Tuning a minibinder against a transketolase C-terminal domain-containing protein

Target, from Verrucomicrobiaceae: MTVPIGTAEVKREGSDVSLIAHGRCVIVALEAAKELEDKHGIKAEVVDLRSIRPLDEETILKSVAKTNRAVLVDESKPFCGISSQIATMIQEKAFDDLDAPIKRVTSIDAPAIYSPPVEKEQIPNVSRVVDMVQSLG

Starting binder, 89 residues: SNFPTAKEFKEKYEDFLEEQGLENDEDAQEALEEMLEQLEKIEEVKKQGNEKLLRFAQEMFLEDMDAMLRYLEENAGFDMEAFLKKLYQ

Structure prediction before any mutation:
């Protein structure tokens, strides 16, 4: 089955949380989804945006309507990037479907009071995604 | 309540940027733009009376602000602790 150019693709089906990513972050999300299921029994759906211009809002919203939770994984800076646009869109269009606040894993997301500086943790990685999903409860 | 308005935030943030010599830092200004957009949406949500949406929007803002200010601290020398003390005084 082929996926049209310019549409997002569900690379791994899940029911408990939507991991929404593009580019290299899709690999991180897929590895996190495997760990979440294998070690924590959490079935994460991975949505590969494939293209961000245009953005496939329908596929994103269908995923969130199914899982009720979203974590965006984006290697850009934490402002004025695609993940902030997607979070806003989900909150405006699907807020009734959400069971938890939308979370984002970006270049820098560790709280200052709980994490000593670790220069190699500034980009998204598998452990940060797993930890963020588990923080949703 | 204790949550900042867009107007209050803008005034304190811009004053702080001037104190830190960052008023022309491109990243600091872009972060402000996004934070103000979120705060303006929070103010609109308050008028709607949807308490779940308000709580989620406020929580998202606080986490996004923390991430943005930490990024500015690491990359532009923004003094995050000093700013937060000013914001919440």
């Amino acid at each position: 089955m082929t996926v049209p150019i310019g549409t997002a693709e569900v690379k791994r089906e899940g029911s408990d949380v939507s991991l929404i990513a593009h580019g290299r972050c899709v690999i991180v999300a897929l590895e996190a989804a495997k760990e979440l299921e294998d070690k924590h029994g959490i079935k994460a759906e991975v949505v590969d945006l494939r293209s961000i211009r245009p953005l496939d809002e329908e596929t994103i919203l269908k995923s969130v309507a199914k899982t009720n939770r979203a974590v965006l994984v984006d290697e850009s800076k934490p402002f004025c990037g695609i993940s902030s646009q997607i979070a806003t869109m989900i909150q405006e269009k699907a807020f009734d479907d959400l069971d938890a606040p939308i979370k984002r894993v970006t270049s820098i997301d560790a709280p200052a009071i709980y994490s000593p500086p670790v220069e190699k943790e500034q980009i998204p990685n598998v452990s940060r995604v797993v930890d963020m999903v588990q923080s949703l409860g | 309540s204790n949550f900042p308005t867009a107007k209050e935030f803008k005034e304190k943030y811009e004053d702080f940027l001037e104190e830190q010599g960052l008023e022309n830092d491109e990243d600091a200004q872009e972060a402000l733009e996004e934070m103000l957009e979120q705060l303006e949406k929070i103010e609109e949500v308050k008028k709607q009376g949807n308490e779940k949406l308000l709580r989620f929007a406020q929580e998202m803002f606080l986490e996004d602000m923390d991430a943005m200010l930490r990024y500015l601290e690491e990359n532009a020398g923004f003094d995050m602790e000093a700013f937060l003390k000013k914001l919440y005084q």

The target site spans a loop from Lys77 to Gly81, a helical stretch from Ser84 to Phe95, strand residue Arg104, and loop residues Ile102, Asp109 and Ala110. All structures and outcomes here are computed, not measured. Every swap is in the binder and is made on the current lead, initially the starting binder, which has no reliable docked position.

What does Asp27Tyr/Glu63Gln/Asp66Glu do across the second and third helices?

Prediction: The design ranks about level and is set aside. Removing two negative charges leaves the binder unplaced, with no contacts to interpret.

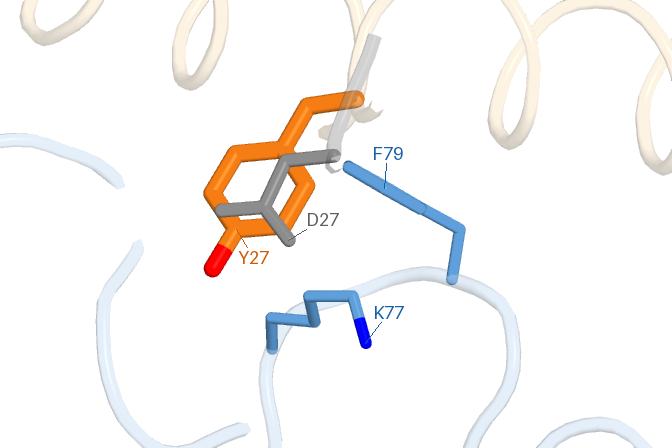
Asp27Tyr with target Lys77 and Phe79; close-ups show old side chains in gray, new ones in orange and target residues in blue. Dashes in these pictures mark polar contacts in a single prediction; the description keeps to bonds found in a majority of the models.

How does Leu53Met/Phe56Tyr, in the third helix, fare?

Prediction: The ranking holds steady and the start stays. These conservative swaps still yield no dependable complex.

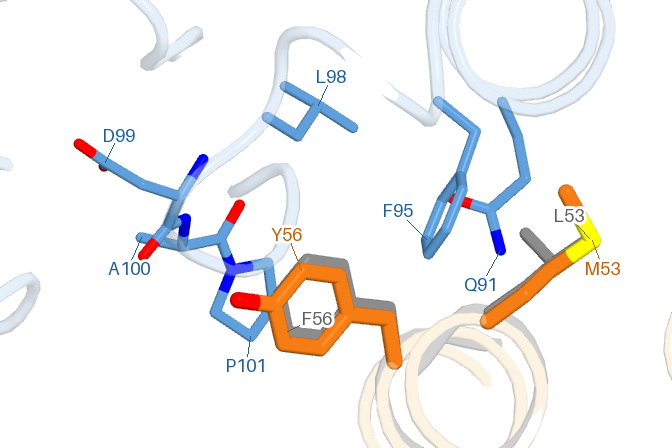
Leu53Met/Phe56Tyr with target Gln91 and Phe95.

What about Glu34Ala/Asp64Glu/Glu74Gln?

Prediction: It ranks lower and is dropped. Neither version docks convincingly, so contacts cannot say why.

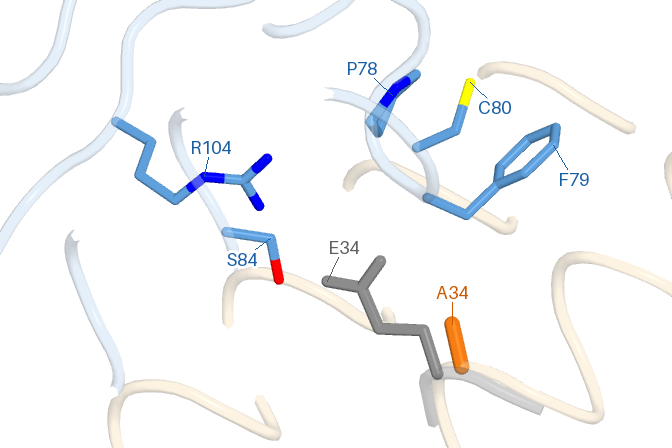
Glu34Ala with target Phe79, Ser84 and Arg104.

What follows from Lys52His/Glu74Phe, at opposite ends of the third helix?

Prediction: This is a better predicted binder and becomes the current lead. A defined complex appears, with His52 against target Phe95, a plausible pairing of rings. Phe74 finds no consistent partner, but neither swap can be credited alone.

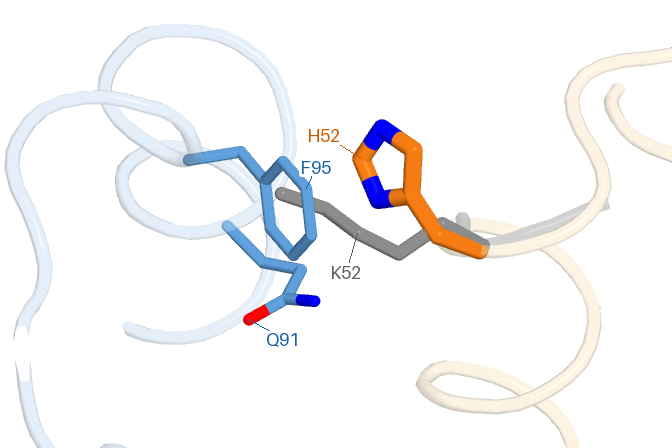
Lys52His with target Gln91 and Phe95, the two binders superimposed.

What does Met68Ala do to the third helix?

Prediction: The ranking is essentially unchanged, and the swap is not kept. Met68 lies against target Pro78 and Phe79; alanine retains only Phe79, while binder Phe74 picks up target Pro111. The long side chain seems dispensable.

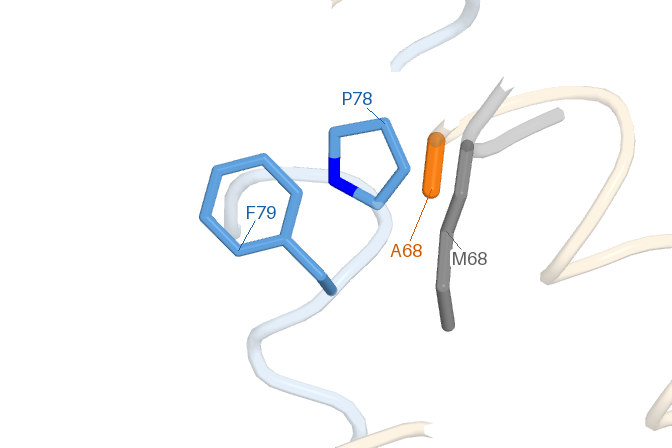
Met68Ala with target Pro78 and Phe79.

How does Ala31Ile/Leu53Phe/Tyr71His compare?

Prediction: It ranks higher and takes the lead. Ile31 meets target Phe79, as alanine did. Phe53 adds target Thr88 to leucine's partners, Gln91 and Glu92. His71 gives up target Pro78 and Ile108, keeps Lys77 and Phe79, and hydrogen-bonds to Asp109. The broader ring at 53 and the new polar bond may both help.

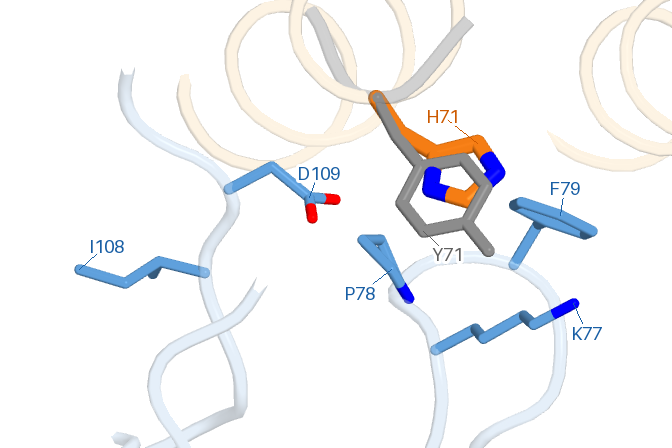
Tyr71His with target Lys77, Phe79 and Asp109.

What is the effect of Asp27His/Ala67Leu?

Prediction: The design ranks far lower and is discarded. In the current lead, Asp27 touches target Phe79 and Ala67 touches target Pro78; now the binder has no reliable placement. Leucine may crowd the loop, though losing the acid could also matter.

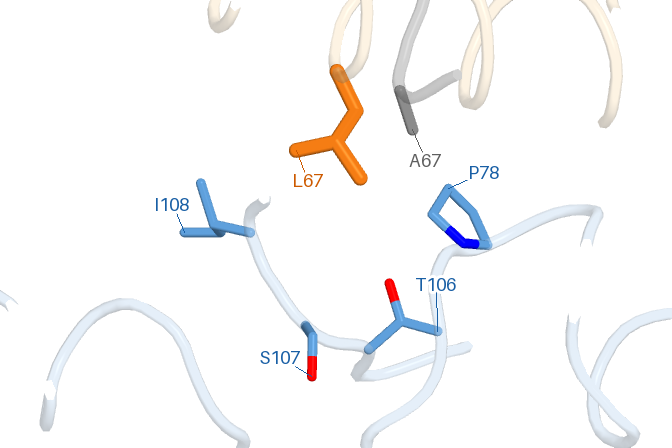
Ala67Leu with target Pro78 and Ile108.

What does Ala57Leu bring to the third helix?

Prediction: It gives a better predicted binder and is carried forward. Alanine has no lasting contact, whereas leucine grazes target Thr88. Binder Phe56 regains a contact with target Ile102, and binder Asp64 loses a hydrogen bond to target Ser84. With so light a direct touch, leucine may work by adjusting how the helix sits.

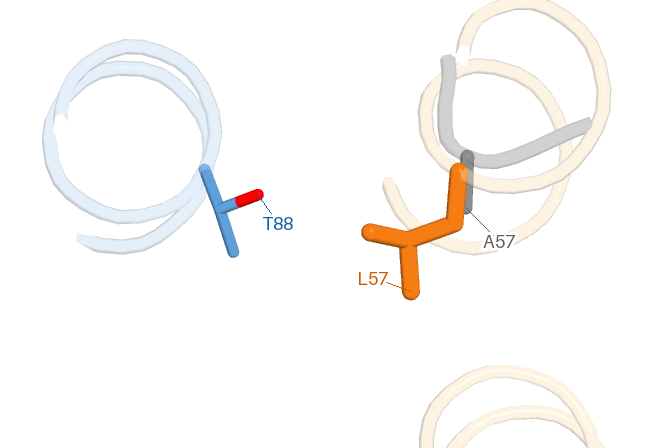
Ala57Leu with target Thr88.

How does the third helix take His52Asn/Met60Arg/Asp64Pro?

Prediction: The design ranks far lower, so the current lead stays. His52 had engaged target Gln91 and Phe95, Met60 had rested on target Ser84 and Arg104, and Asp64 had formed a salt bridge with that arginine. The docking is now uncertain. Arg60 could repel the target arginine, and proline both removes the acid and tends to disrupt helices.

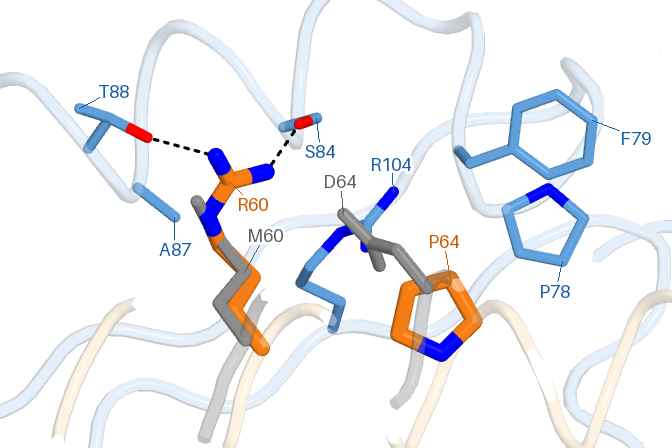
Met60Arg/Asp64Pro with target Phe79, Ser84 and Arg104.

What happens with Phe56His/Glu63Phe?

Prediction: This is a much poorer predicted binder, without a trustworthy pose, and is dropped. Phe56 had covered target Ala87, Thr88, Gln91 and Ile102, a patch that probably suits the smaller, more polar histidine less well. Glu63Phe also removes a salt bridge to target Arg104.

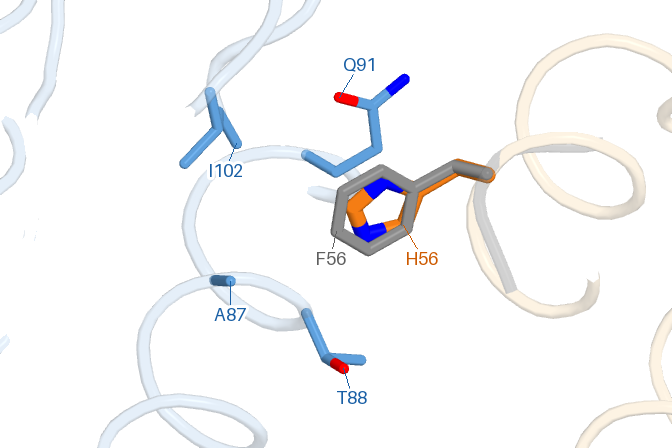
Phe56His with target Ala87, Thr88, Gln91 and Ile102, the two binders superimposed.

Does side-chain length matter in the second helix, with Asp27Glu/Glu30Asp?

Prediction: The design ranks lower and is not kept. Residue 27 still touches target Phe79 but loses its salt bridge to target Lys77, and the shortened residue 30 now only brushes Phe79. Charge is conserved, so geometry is the likely cause.

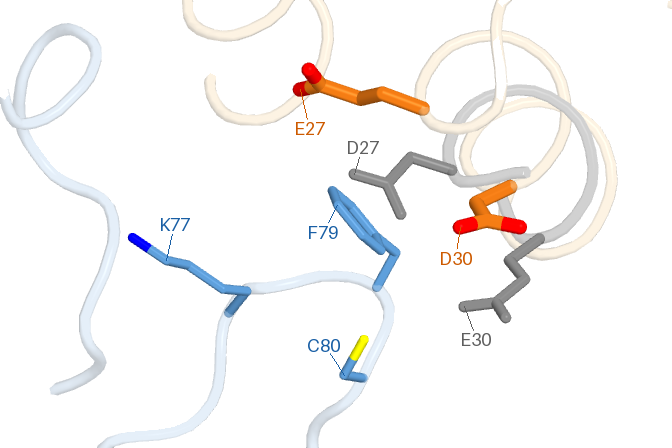
Asp27Glu/Glu30Asp with target Lys77, Phe79 and Cys80.

Where does Phe56Lys/Phe74Ile land?

Prediction: It ranks far lower, loses its defined placement and is discarded. Lysine brings a charge to the patch around target Ala87 and Ile102. Isoleucine replaces a ring that, in the current lead, lies along target Asp109, Ala110 and Pro111. Either could be costly, although both damaging designs at 56 remove its large ring.

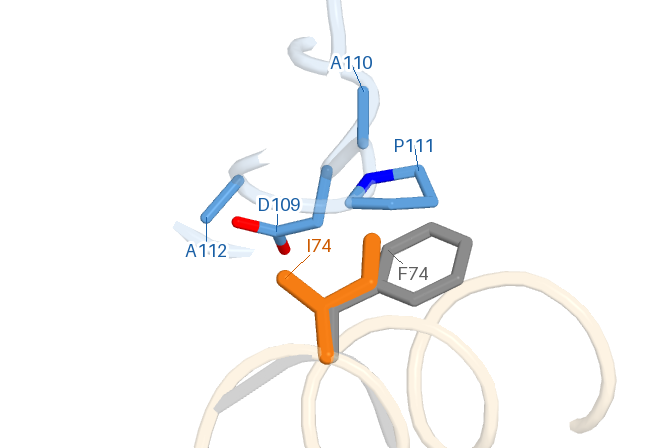
Phe74Ile with target Asp109, Ala110 and Pro111, the two binders superimposed.

What comes of Met60Glu/Glu63Lys?

Prediction: The result is a much poorer predicted binder with no settled docking, and the current lead stands. Lys63 replaces a salt-bridge partner of target Arg104 with a like charge. Glu60 does not compensate, perhaps because packing against target Ser84 and Arg104 calls for an uncharged chain.

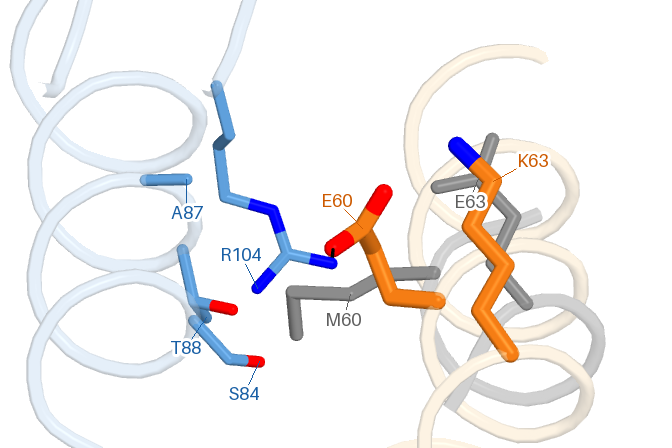
Met60Glu/Glu63Lys with target Ser84 and Arg104.

How does Glu34Asn/Met68Ala perform?

Prediction: It ranks higher and becomes the current lead. Glu34 only skims target Ser84, whereas Asn34 nestles against target Phe79 and hydrogen-bonds to its backbone. Ala68 again keeps Phe79 and releases target Pro78, which binder Asp64 now meets. Binder Asp27 and Glu30 leave Phe79, the latter for target Cys80. Since Met68Ala alone was neutral on an earlier lead, the asparagine amide is the likelier contributor.

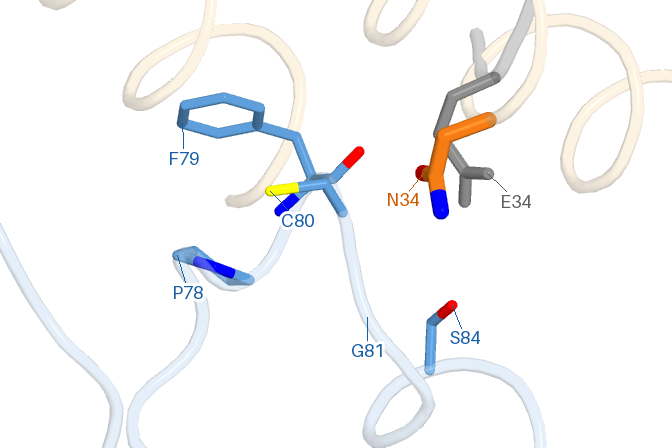
Glu34Asn with target Pro78, Phe79 and Cys80.

What does Ile31Ala/Gln58Glu change?

Prediction: The design ranks about the same and is set aside. Either residue at 31 reaches target Phe79, and neither at 58 holds a target contact. Isoleucine's extra bulk appears unnecessary.

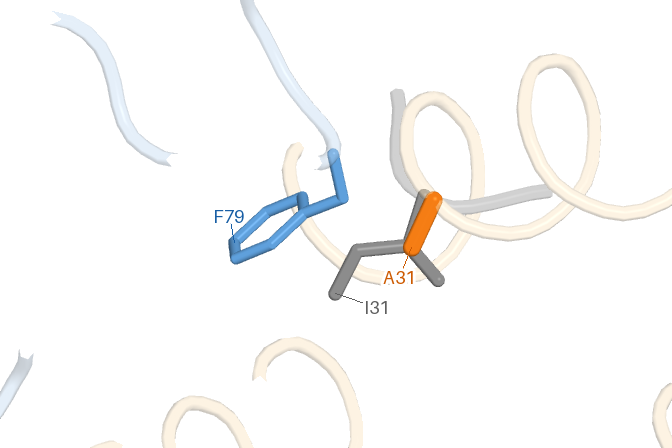
Ile31Ala with target Phe79.

How does Pro4Ile/Phe53Leu fare?

Prediction: It is a poorer predicted binder and is dropped. Loop position 4 stays clear of the target. Leu53 keeps target Gln91 and Glu92 but no longer reaches Thr88, and a restored hydrogen bond from binder His52 to Gln91 does not make up the difference.

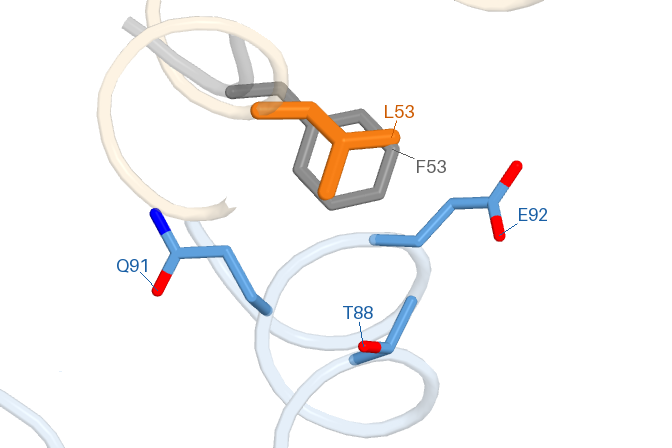
Phe53Leu with target Thr88, Gln91 and Glu92.

What is the outcome of Glu30Ile/Lys41Asn/His71Ala?

Prediction: The design ranks far lower and is discarded. Residue 30 moves from target Cys80 to Phe79. Asn41 loses lysine's salt bridge to target Glu92 and most of its contact with Thr88. Ala71 cannot hydrogen-bond to target Asp109 and scarcely reaches it or Phe79. These lost polar links probably outweigh gains elsewhere, including binder Asp27 pairing again with target Lys77.

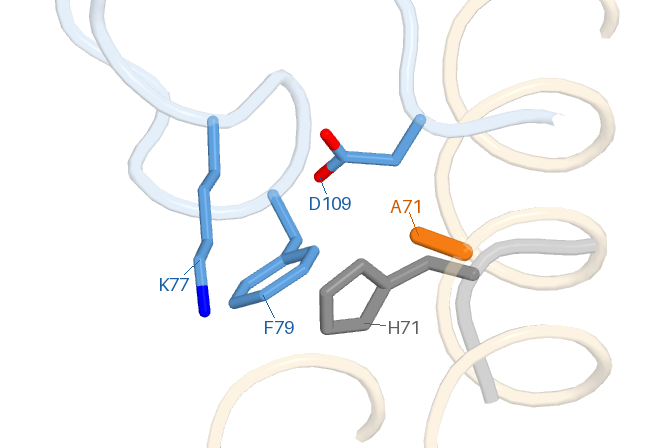
His71Ala with target Lys77, Phe79 and Asp109.

And how does Asn24Asp/Phe53Leu compare?

Prediction: It ranks lower, leaving the current lead in place. Loop residue 24 has no stable target contact in either form, and Leu53 again misses target Thr88. Two declines with different companion swaps point to phenylalanine's greater reach.

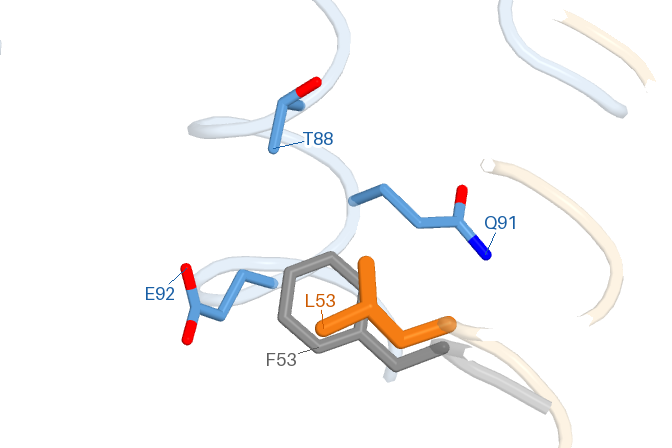
Phe53Leu beside target Thr88, Gln91 and Glu92.

The best design overall carries Ala31Ile/Glu34Asn/Lys52His/Leu53Phe/Ala57Leu/Met68Ala/Tyr71His/Glu74Phe. It is a far better predicted binder than the start, with a confidently modelled interface.

Final binder: SNFPTAKEFKEKYEDFLEEQGLENDEDAQEILENMLEQLEKIEEVKKQGNEHFLRFLQEMFLEDMDAALRHLEFNAGFDMEAFLKKLYQ

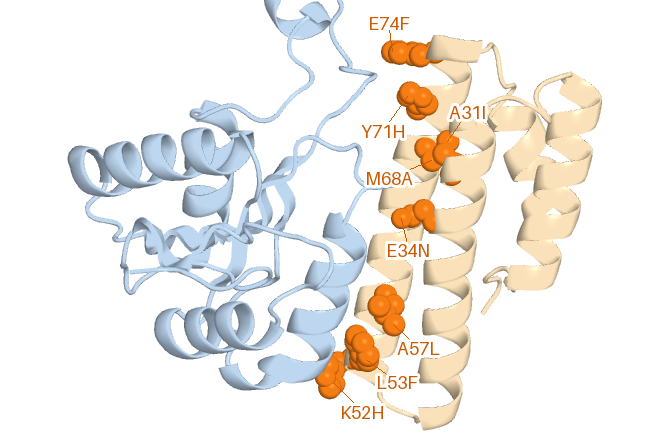
The whole final complex, with the target in pale blue, the binder in pale orange and side chains that differ from the start as orange spheres.

The predictions favor a binder that surrounds target Phe79, using binder positions 31, 34, 35, 64, 67, 68 and 71. Alanine suffices at 31, 67 and 68, while asparagine at 34 can bond to the loop backbone. Along the target helix they favor histidine at binder position 52, phenylalanine at 53 and 56, leucine at 57 and methionine at 60. Polar partners complete the interface: binder Lys41 for target Glu92, binder Asp64 for target Arg104, and binder His71, with Phe74 alongside, for target Asp109.

They disfavor shrinking the rings at binder positions 53, 56 and 71, placing charge at 56 or 60, removing the acids at 63 and 64, and adding bulk at 67. These cautions all come from combined swaps, and the one for position 53 has the clearest support.